Interviewer: The target is a STAS domain-containing protein from Amycolatopsis, possibly just one domain of it: MSTTTEPHDRGSRPAEFEAAGEVVRVRAPGDHLDARTAGQLVAPVAAAPPGATVVVDLSAVTHLSLEAAGTLMTLTRHCQAEGRTLRVAASDSARRKLALLGLDAVLPLQPPD

The starting binder is a nanobody: QVQLQESGGGLVQAGGSLRLSCAASGNYPDIEYMGWYRQAPGKEREFVAGIFGDWTFSADSVKGRFTISRDNAKNTVYLQMNSLKPEDTAVYYCAAAEPSESEFYWGQGTQVTVSS

This is the structural model for those sequences.
């Protein structure tokens, strides 16, 4: 009956599953990815079907905190352990921050459009 | 302000090993990220290895040869460099970042020279 709610960002729908489709997209809720907003990505990614490709869409993100980068690393490891492929679509600015941290070598970034 | 002090650089023959150290000191808050970078003559500075919380990671060019680690007393990181090659010759810089900061603190660098 009652559901736990996080403060309101509707940039992505809750858990968008595609039956057998291979791809589940999880969009960041805004242009800043910090500890709180990165935490909003966890449940939709975890709810993706086993074996699905999950695309975490950060294409609108222009500011990315260190804590958010840590969350992305954790999500990547969890997807690997559960047989899901994770991909990250990042803006130019998010890519630059991740590259500065050396995380472009660890995170499965999609090529830029 | 955070001050970073690198040590352990020097001249070594190919196939040899070196261990770099980087200690953070000064009036410092919680340091979350520390990493090693290098710059060879005429090239841009490049990432070598980093440690973020409990996670370690390294560039593909050094994976399996270089290992980053952190002292449990924190704010000190090491770079163990094995199977060194002449192309590893560079000035090695230590960097550190706080969780909320967008800029790194940088050390002054330590020279590593690998002779063939």
């Amino acid at each position: 009956m009652s559901t736990t709610t996080e403060p309101h960002d509707r940039g992505s729908r809750p858990a968008e599953f595609e039956a057998a489709g291979e791809v589940v997209r999880v969009r960041a809720p805004g242009d800043h990815l910090d500890a709180r907003t990165a935490g909003q990505l966890v449940a939709p990614v975890a709810a993706a079907p086993p074996g699905a490709t999950v695309v975490v869409d950060l294409s609108a993100v222009t500011h990315l905190s260190l804590e958010a980068a840590g969350t992305l690393m954790t999500l990547t490891r969890h997807c690997q352990a559960e047989g899901r492929t994770l991909r990250v679509a990042a803006s130019d600015s998010a890519r630059r921050k991740l590259a500065l941290l050396g995380l472009d070598a660890v995170l499965p970034l999609q090529p830029p459009d | 302000q955070v001050q970073l002090q690198e040590s352990g650089g020097g001249l070594v023959q190919a196939g040899g090993s070196l261990r770099l150290s980087c200690a953070a000191s000064g009036n410092y808050p919680d340091i979350e990220y520390m990493g090693w970078y290098r710059q060879a003559p005429g090239k841009e500075r490049e990432f070598v290895a980093g440690i973020f919380g409990d996670w370690t990671f390294s560039a593909d060019s050094v994976k399996g040869r270089f290992t980053i680690s952190r002292d449990n007393a924190k704010n000190t990181v090491y770079l163990q460099m094995n199977s060194l090659k002449p192309e590893d010759t560079a000035v090695y810089y230590c960097a550190a970042a706080e969780p909320s900061e967008s800029e790194f603190y940088w050390g002054q660098g330590t020279q590593v020279t690998v002779s063939s």

How does it sit?

Designer: All structures and binding effects here are computational predictions, with no experimental measurements behind them. Numbering runs sequentially along each chain, without an antibody scheme.

The nanobody covers a largely hydrophobic patch of helices and loops. In CDR1, Glu32 and Tyr33 lie against the target's Leu66, and Tyr33 also packs and hydrogen-bonds with target Leu101. In CDR2, Phe52, Trp55 and Phe57 span a surface around target Gly70 and Met73. Framework residues Tyr37 and Phe47, with Phe104 of CDR3, meet the target's Leu100 to Gly102 stretch.

Interviewer: Each swap changes the binder, and each trial is compared with the baseline, the best design so far. We begin in CDR3 with Ser100Asp and Glu101Gly. The serine has no steady contact, and the glutamate grazes target Lys97. True or false: the binder is predicted to bind less well.

Designer: False; predicted binding improves, and both swaps enter the baseline. Asp100 brushes target Ser65, Leu66 and Lys97, and Gly101 brushes Leu66 and Lys97. Glycine may help the loop settle, or aspartate may suit the positive lysine, but their effects can't be separated.

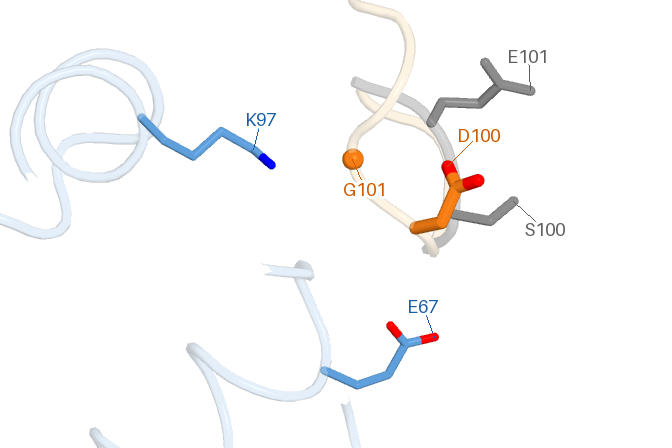
Ser100Asp and Glu101Gly near target Glu67 and Lys97, with old side chains gray, new ones orange and target residues blue. Throughout, dashed lines are the polar contacts of just the one model drawn; the text follows the consensus of the predictions, so the two can differ.

Interviewer: Now Trp55Phe with Pro99Thr. The tryptophan rests on target Met73 and Arg77, and the proline, in CDR3, lightly touches Leu66 and Glu67. Does the pair weaken or strengthen predicted binding?

Designer: Weakens it. No reliable pose emerges, so there are no new contacts to read. Losing proline could loosen CDR3, though that is conjecture.

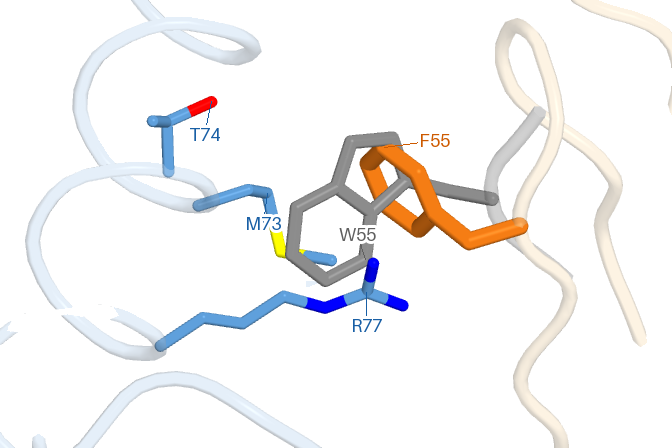
Trp55Phe beside target Met73, Thr74 and Arg77.

Interviewer: Take Tyr33Leu with Phe104Val. Tyr33 bridges target Leu66 and Leu101, bonding to the latter's backbone, while Phe104 covers Leu100 and Leu101. What happens to predicted affinity?

Designer: It falls. Leu33 still meets both leucines but lacks the hydrogen bond, and Val104 only just reaches Leu101. The smaller side chains probably cover this greasy surface less fully.

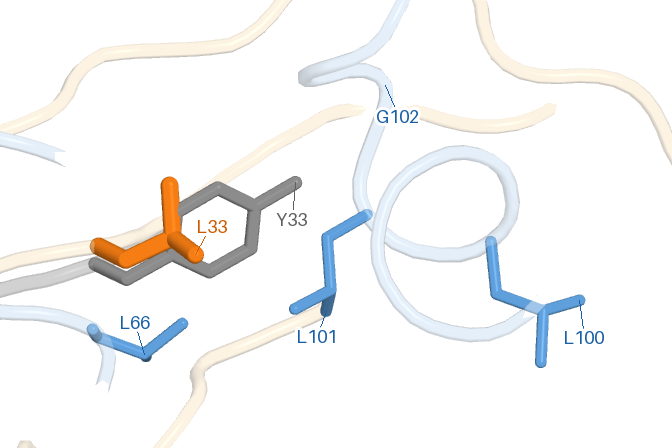
Tyr33Leu among target Leu66, Leu100, Leu101 and Gly102.

Interviewer: Trp55Ser and Pro99Arg replace the ring on target Met73 and Arg77 and the proline beside Leu66 and Glu67. Does the modelling favour that for binding, or disfavour it?

Designer: Strongly disfavours it, and the binder's placement becomes uncertain. Serine offers methionine little hydrophobic surface, and arginine lacks proline's backbone constraint. Either could matter.

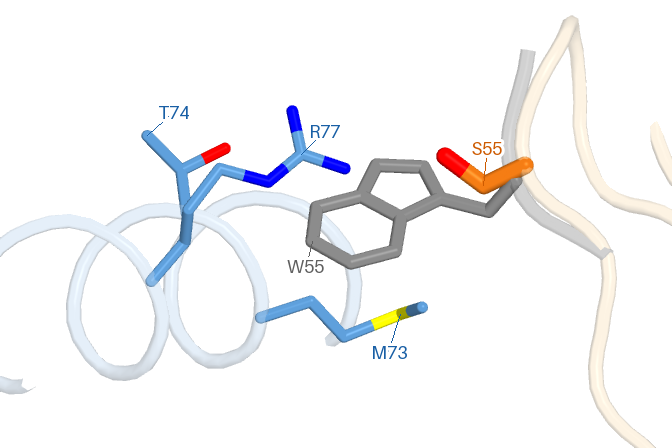
Trp55Ser near target Met73, Thr74 and Arg77, with the variant laid onto the earlier design's pose.

Interviewer: Now Tyr33Leu alone, at the residue linking target Leu66 and Leu101. True or false: predicted binding falls below the baseline's.

Designer: True, far below, with no dependable pose. That implicates the tyrosine directly; leucine may be too short to replace its broad ring. The contacts don't explain why adding Phe104Val softens the loss.

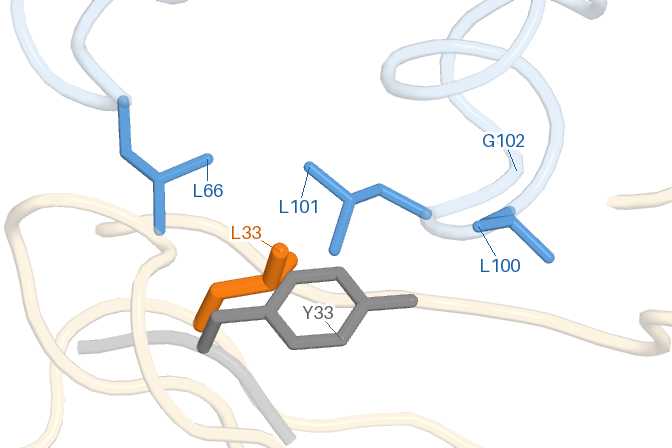
Tyr33Leu with target Leu66, Leu100, Leu101 and Gly102.

Interviewer: Phe57Tyr adds a hydroxyl to the ring lying on target Met73, Gly102, Leu103 and Val106. Is binding predicted to weaken or strengthen?

Designer: Strengthen, so Tyr57 joins the baseline. It keeps that packing and hydrogen-bonds to the backbone of target Leu101, while Tyr33 loses its own bond there. Binder Phe52 also picks up target Ala69, and binder Trp106 meets Leu100. The gain may reflect a snugger overall fit as much as the new bond.

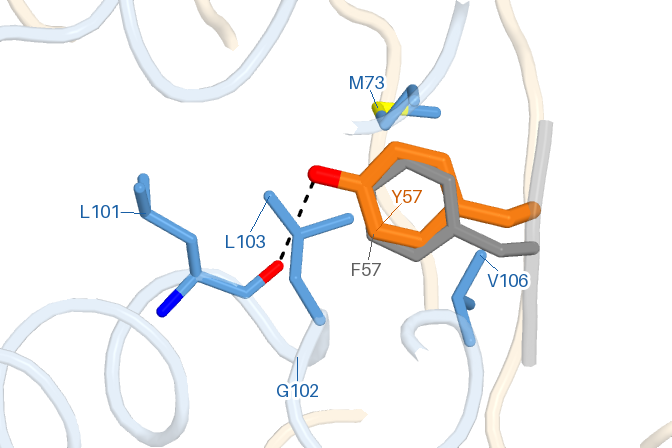
Phe57Tyr against target Met73, Leu101, Gly102, Leu103 and Val106.

Interviewer: Tyr57Leu replaces that ring and its bond to target Leu101, while Gly101Gln adds a side chain where the binder skims Leu66 and Lys97. What does that do to expected affinity?

Designer: Lowers it sharply, leaving no trustworthy pose. Glutamine may crowd the loop or restrict a turn that glycine allows, but either swap could be responsible.

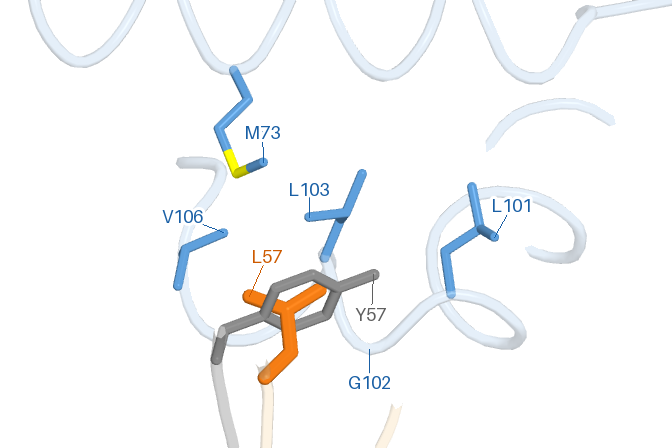
Tyr57Leu near target Met73, Leu101, Gly102, Leu103 and Val106.

Interviewer: Consider Glu32Tyr with Trp55Phe. In this baseline the glutamate has no stable contact, and the tryptophan lies across target Met73, Thr74 and Arg77. Do they favour or disfavour predicted binding?

Designer: Favour it, and both are kept. Tyr32 packs against target Leu66 and Glu67, and Phe55 against Gly70, Met73 and Arg77. Binder Tyr57 gains packing with Leu101, while Phe52 leaves Leu66. Trading an idle acid near Glu67 for a side chain that packs plausibly helps, though neither swap is isolated. Phe55 is evidently acceptable here, which casts suspicion on Pro99Thr in the earlier pairing.

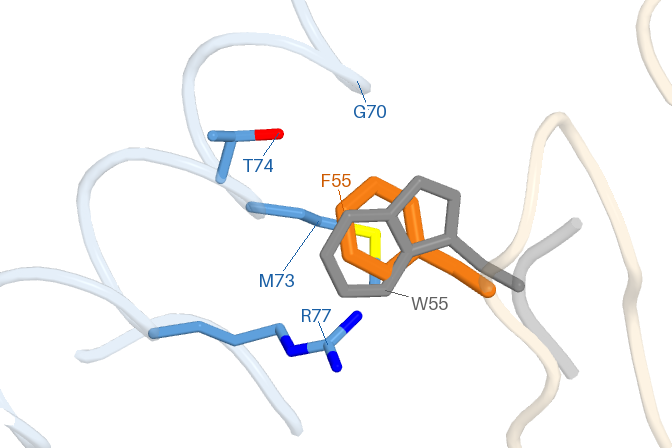
Trp55Phe beside target Gly70, Met73, Thr74 and Arg77.

Interviewer: Phe52Leu changes the CDR2 residue now touching target Ala69, Gly70, Met73 and Leu103. True or false: it is predicted to bind less well.

Designer: False; it is predicted to bind better, and Leu52 stays. It holds Ala69 and Gly70, gives up Met73 and Leu103, and reaches Leu66. Alanine and glycine leave a shallow patch on the helix, which a branched side chain may fit better than a flat ring.

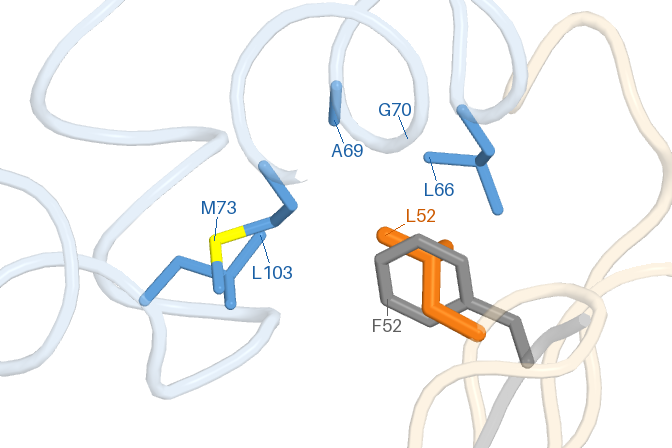
Phe52Leu with target Leu66, Ala69, Gly70, Met73 and Leu103.

Interviewer: Tyr33Ala and Phe104Pro replace the rings on target Leu66, Leu100 and Leu101. Weaker or stronger binding in the prediction?

Designer: Much weaker. Ala33 scarcely reaches Leu66, and Pro104 has no lasting contact. Binder Leu52 gains target Leu103, but that apparently can't make up for the lost hydrophobic cover. Proline may also distort CDR3.

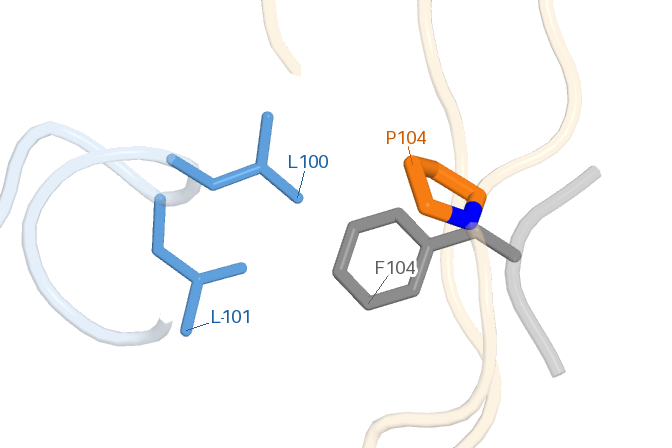
Phe104Pro beside target Leu100 and Leu101.

Interviewer: Glu98Lys reverses a charge in CDR3, at a residue just grazing target Leu66. What does it do to computed affinity?

Designer: Nothing meaningful, so the baseline stands. Lysine makes the same glancing contact, suggesting that charge here matters little.

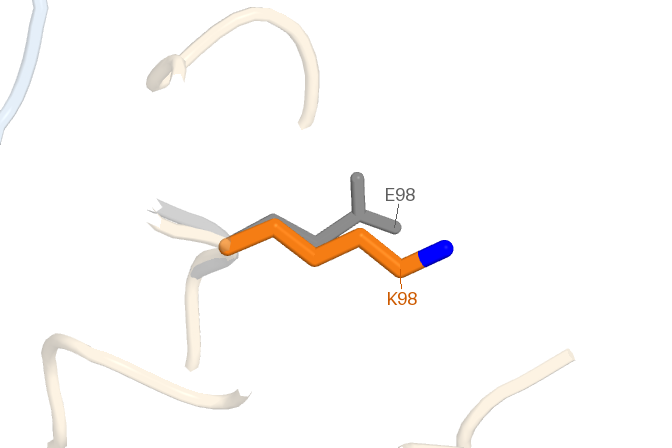
Glu98Lys, with no target residue close enough to be drawn.

Interviewer: Phe55Leu changes the ring whose steady partner in this baseline is target Met73. Is that favourable or unfavourable for predicted binding?

Designer: Neither, it seems, and Phe55 remains. Leucine packs against Gly70 and Met73. Nearby, binder Tyr57 regains Met73, and the backbone of binder Thr56 bonds to target Arg77. A nonaromatic hydrophobic side chain appears sufficient here.

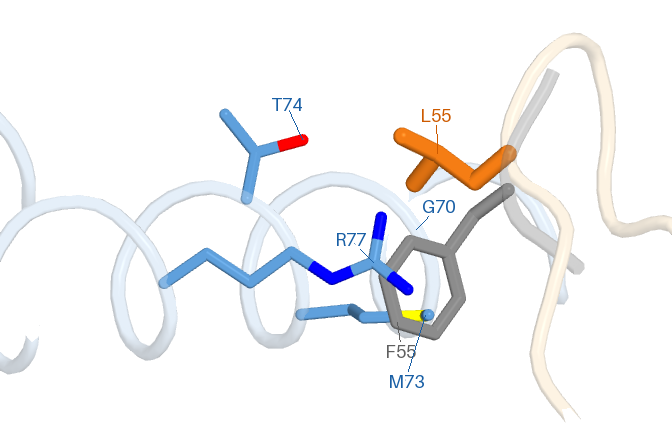
Phe55Leu near target Gly70, Met73, Thr74 and Arg77.

Interviewer: Now Tyr57Asn with Gly101Thr. The tyrosine bonds to target Leu101 and packs along Leu101 to Leu103; the glycine skims Leu66 and Lys97. True or false: predicted binding suffers.

Designer: True, severely. Asn57 hydrogen-bonds to the backbone of target Gly102, and the backbone of binder Thr101 bonds to Lys97. But the packing at position 57 disappears, Tyr33 leaves Leu66, and Pro99 loses a backbone bond with Glu67. The new polar contacts seem poor compensation, whichever swap is the main cause.

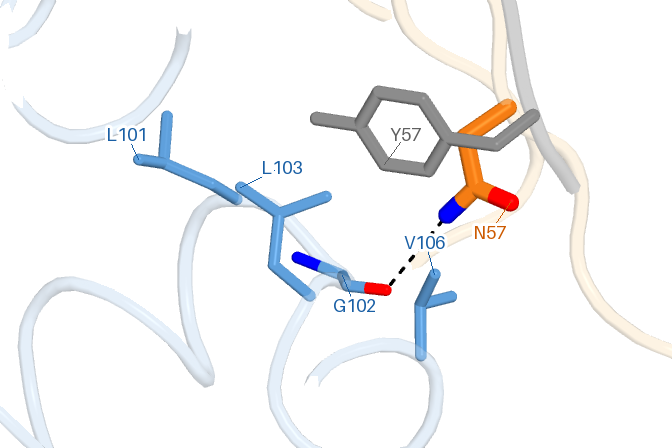
Tyr57Asn beside target Leu101, Gly102, Leu103 and Val106.

Interviewer: Asp100Thr alters a binder residue that lightly touches the target from His63 to Leu66. Does modelled binding weaken or strengthen?

Designer: Neither; it's steady, and Asp100 is retained. Threonine still brushes Leu64, Ser65 and Leu66, so the negative charge looks dispensable.

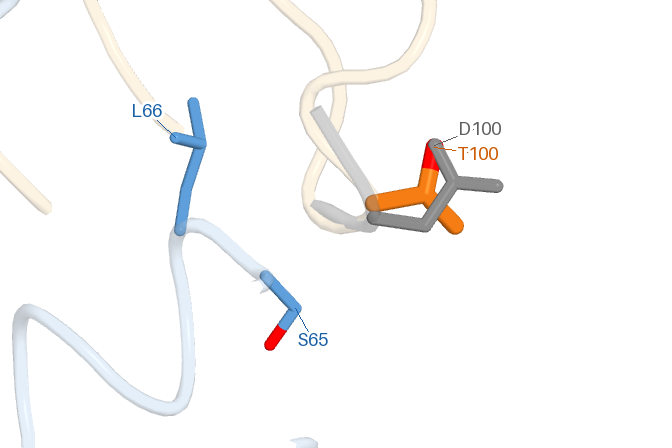
Asp100Thr next to target Ser65 and Leu66.

Interviewer: Tyr32Ile replaces the ring against target Leu66 and Glu67. How does predicted affinity respond?

Designer: It holds steady, and the baseline keeps Tyr32. Isoleucine meets the same residues, although binder Tyr57 loses its packing with Leu101. Nonpolar bulk probably matters more here than aromaticity.

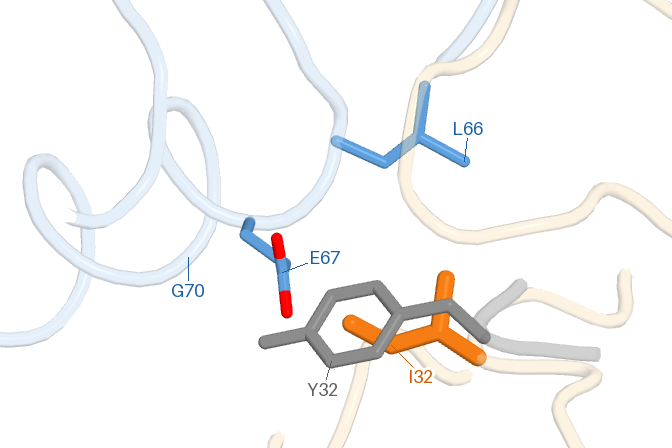
Tyr32Ile with target Leu66, Glu67 and Gly70.

Interviewer: Tyr32Arg changes that same contact with Leu66 and Glu67, and Asp100Gly removes the side chain skirting target His63 to Leu66. Do the predictions favour or disfavour the pair?

Designer: Disfavour it. Arg32 still packs there, but no salt bridge to Glu67 appears, and Gly100 loses steady contact. Binder Ala97 gains Leu66, while Pro99 loses its packing on Glu67 and its backbone bonds to Leu66 and Glu67. Glycine may make this part of CDR3 too mobile, though arginine could contribute.

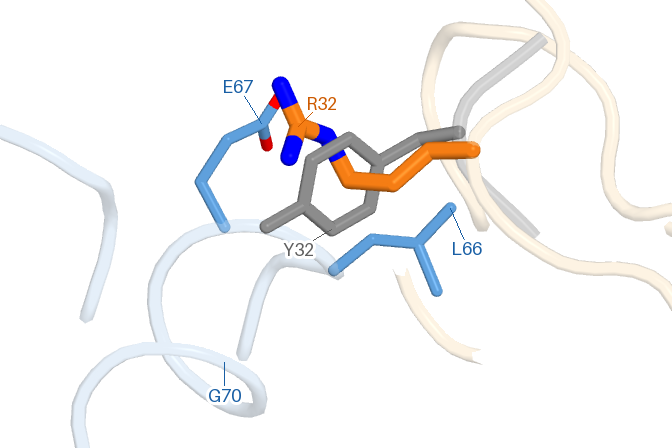
Tyr32Arg near target Leu66, Glu67 and Gly70.

Interviewer: Take Tyr33Arg with Phe104Leu. Both existing rings touch target Leu101, with Tyr33 also on Leu66 and Phe104 on Leu100. True or false: predicted binding no longer matches the baseline's.

Designer: True; it is far weaker. Arg33 keeps only Leu66, and Leu104 only Leu100. Binder Tyr32 comes off the target, and Tyr57 trades its Leu101 packing for Met73. A backbone bond from binder Thr56 to target Arg77 doesn't rescue it. Uncovering Leu101 and placing a charge among leucines are both likely costs.

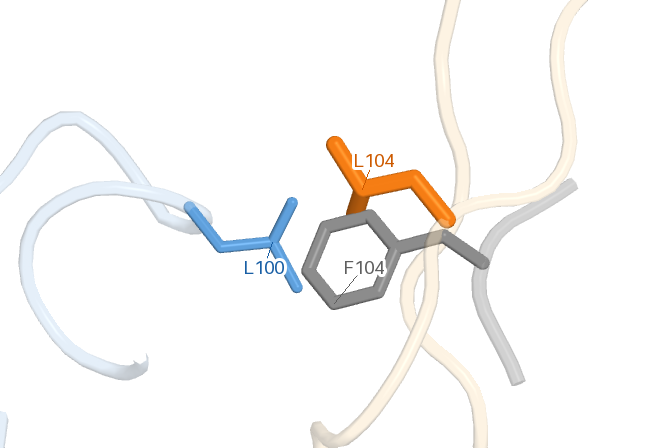
Phe104Leu beside target Leu100, with the old binder laid onto the new pose.

Interviewer: Phe55Tyr and Glu98Ile change the ring on target Met73 and the acid grazing Leu66. Is binding expected to weaken or strengthen?

Designer: Neither, so they aren't carried forward. Tyr55 packs against Met73, Thr74 and Arg77 and hydrogen-bonds to Thr74. Ile98 remains peripheral, and binder Tyr57 loses packing with Leu101. The added bond may merely replace one with water.

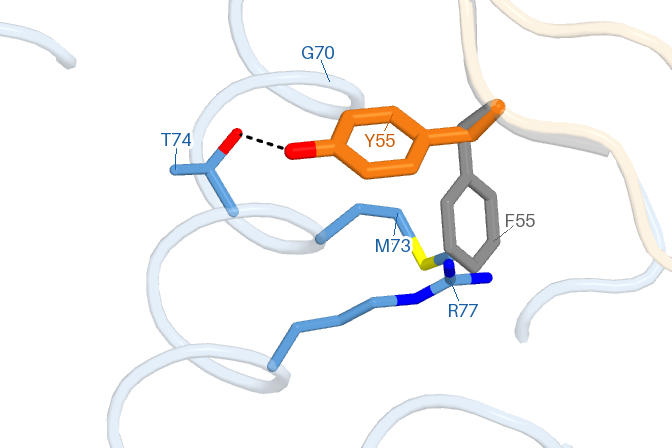
Phe55Tyr with target Gly70, Met73, Thr74 and Arg77.

Interviewer: Tyr57Ile replaces the ring that lies along target Leu101 to Leu103 and bonds to Leu101's backbone. What does it do to predicted affinity?

Designer: Nothing meaningful, and Tyr57 stays. Isoleucine packs against Gly102 and Leu103 without the hydrogen bond, so neither ring nor bond looks essential. That points toward the loss of binder Gly101 in the earlier paired swaps, without proving it.

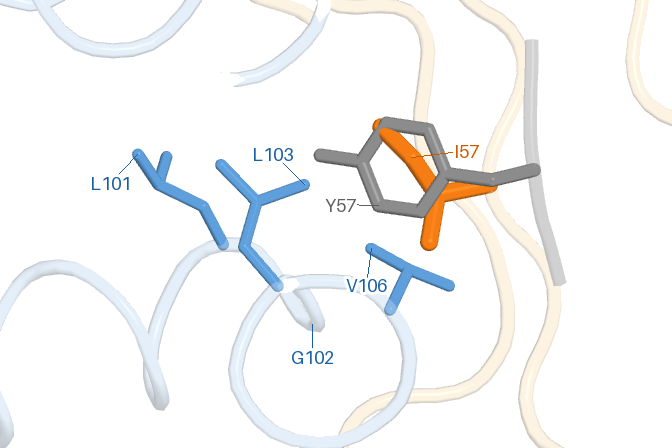
Tyr57Ile beside target Leu101, Gly102, Leu103 and Val106.

Interviewer: Which design comes out best overall?

Designer: The one carrying Glu32Tyr, Phe52Leu, Trp55Phe, Phe57Tyr, Ser100Asp and Glu101Gly. Its interface is confidently modelled, and it is predicted to bind far better than the start.

Its sequence is: QVQLQESGGGLVQAGGSLRLSCAASGNYPDIYYMGWYRQAPGKEREFVAGILGDFTYSADSVKGRFTISRDNAKNTVYLQMNSLKPEDTAVYYCAAAEPDGSEFYWGQGTQVTVSS

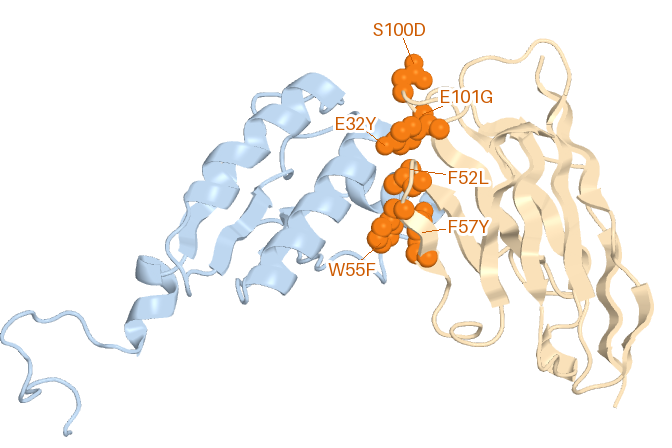
The final complex, with the target pale blue, the binder pale orange and side chains that differ from the start as orange spheres.

Interviewer: What does this target want from a binder?

Designer: The predictions favour hydrophobic cover over the target's Leu66, Leu100 and Leu101. Keep binder Tyr33, the clearest requirement, and preferably Phe104, although it is only ever changed alongside Tyr33. Framework Tyr37, bonding to Leu100's backbone, and Phe47, against Leu101 and Gly102, support this patch but are never varied.

Around that core, they favour leucine at binder position 52 against target Ala69 and Gly70. Other positions allow a choice: tyrosine or isoleucine at 32 for Leu66 and Glu67, phenylalanine, leucine or tyrosine at 55 for Met73, and tyrosine or isoleucine at 57 for Gly102 and Leu103.

In CDR3, they favour keeping Pro99, whose backbone bonds to target Leu66 and Glu67, and Gly101, though the evidence for both comes from paired swaps. Position 98 is permissive, and 100 accepts aspartate or threonine, while glycine there is suspect. Above all, the predictions argue against shrinking or charging the side chains over the target's leucines, or giving up packing for a hydrogen bond.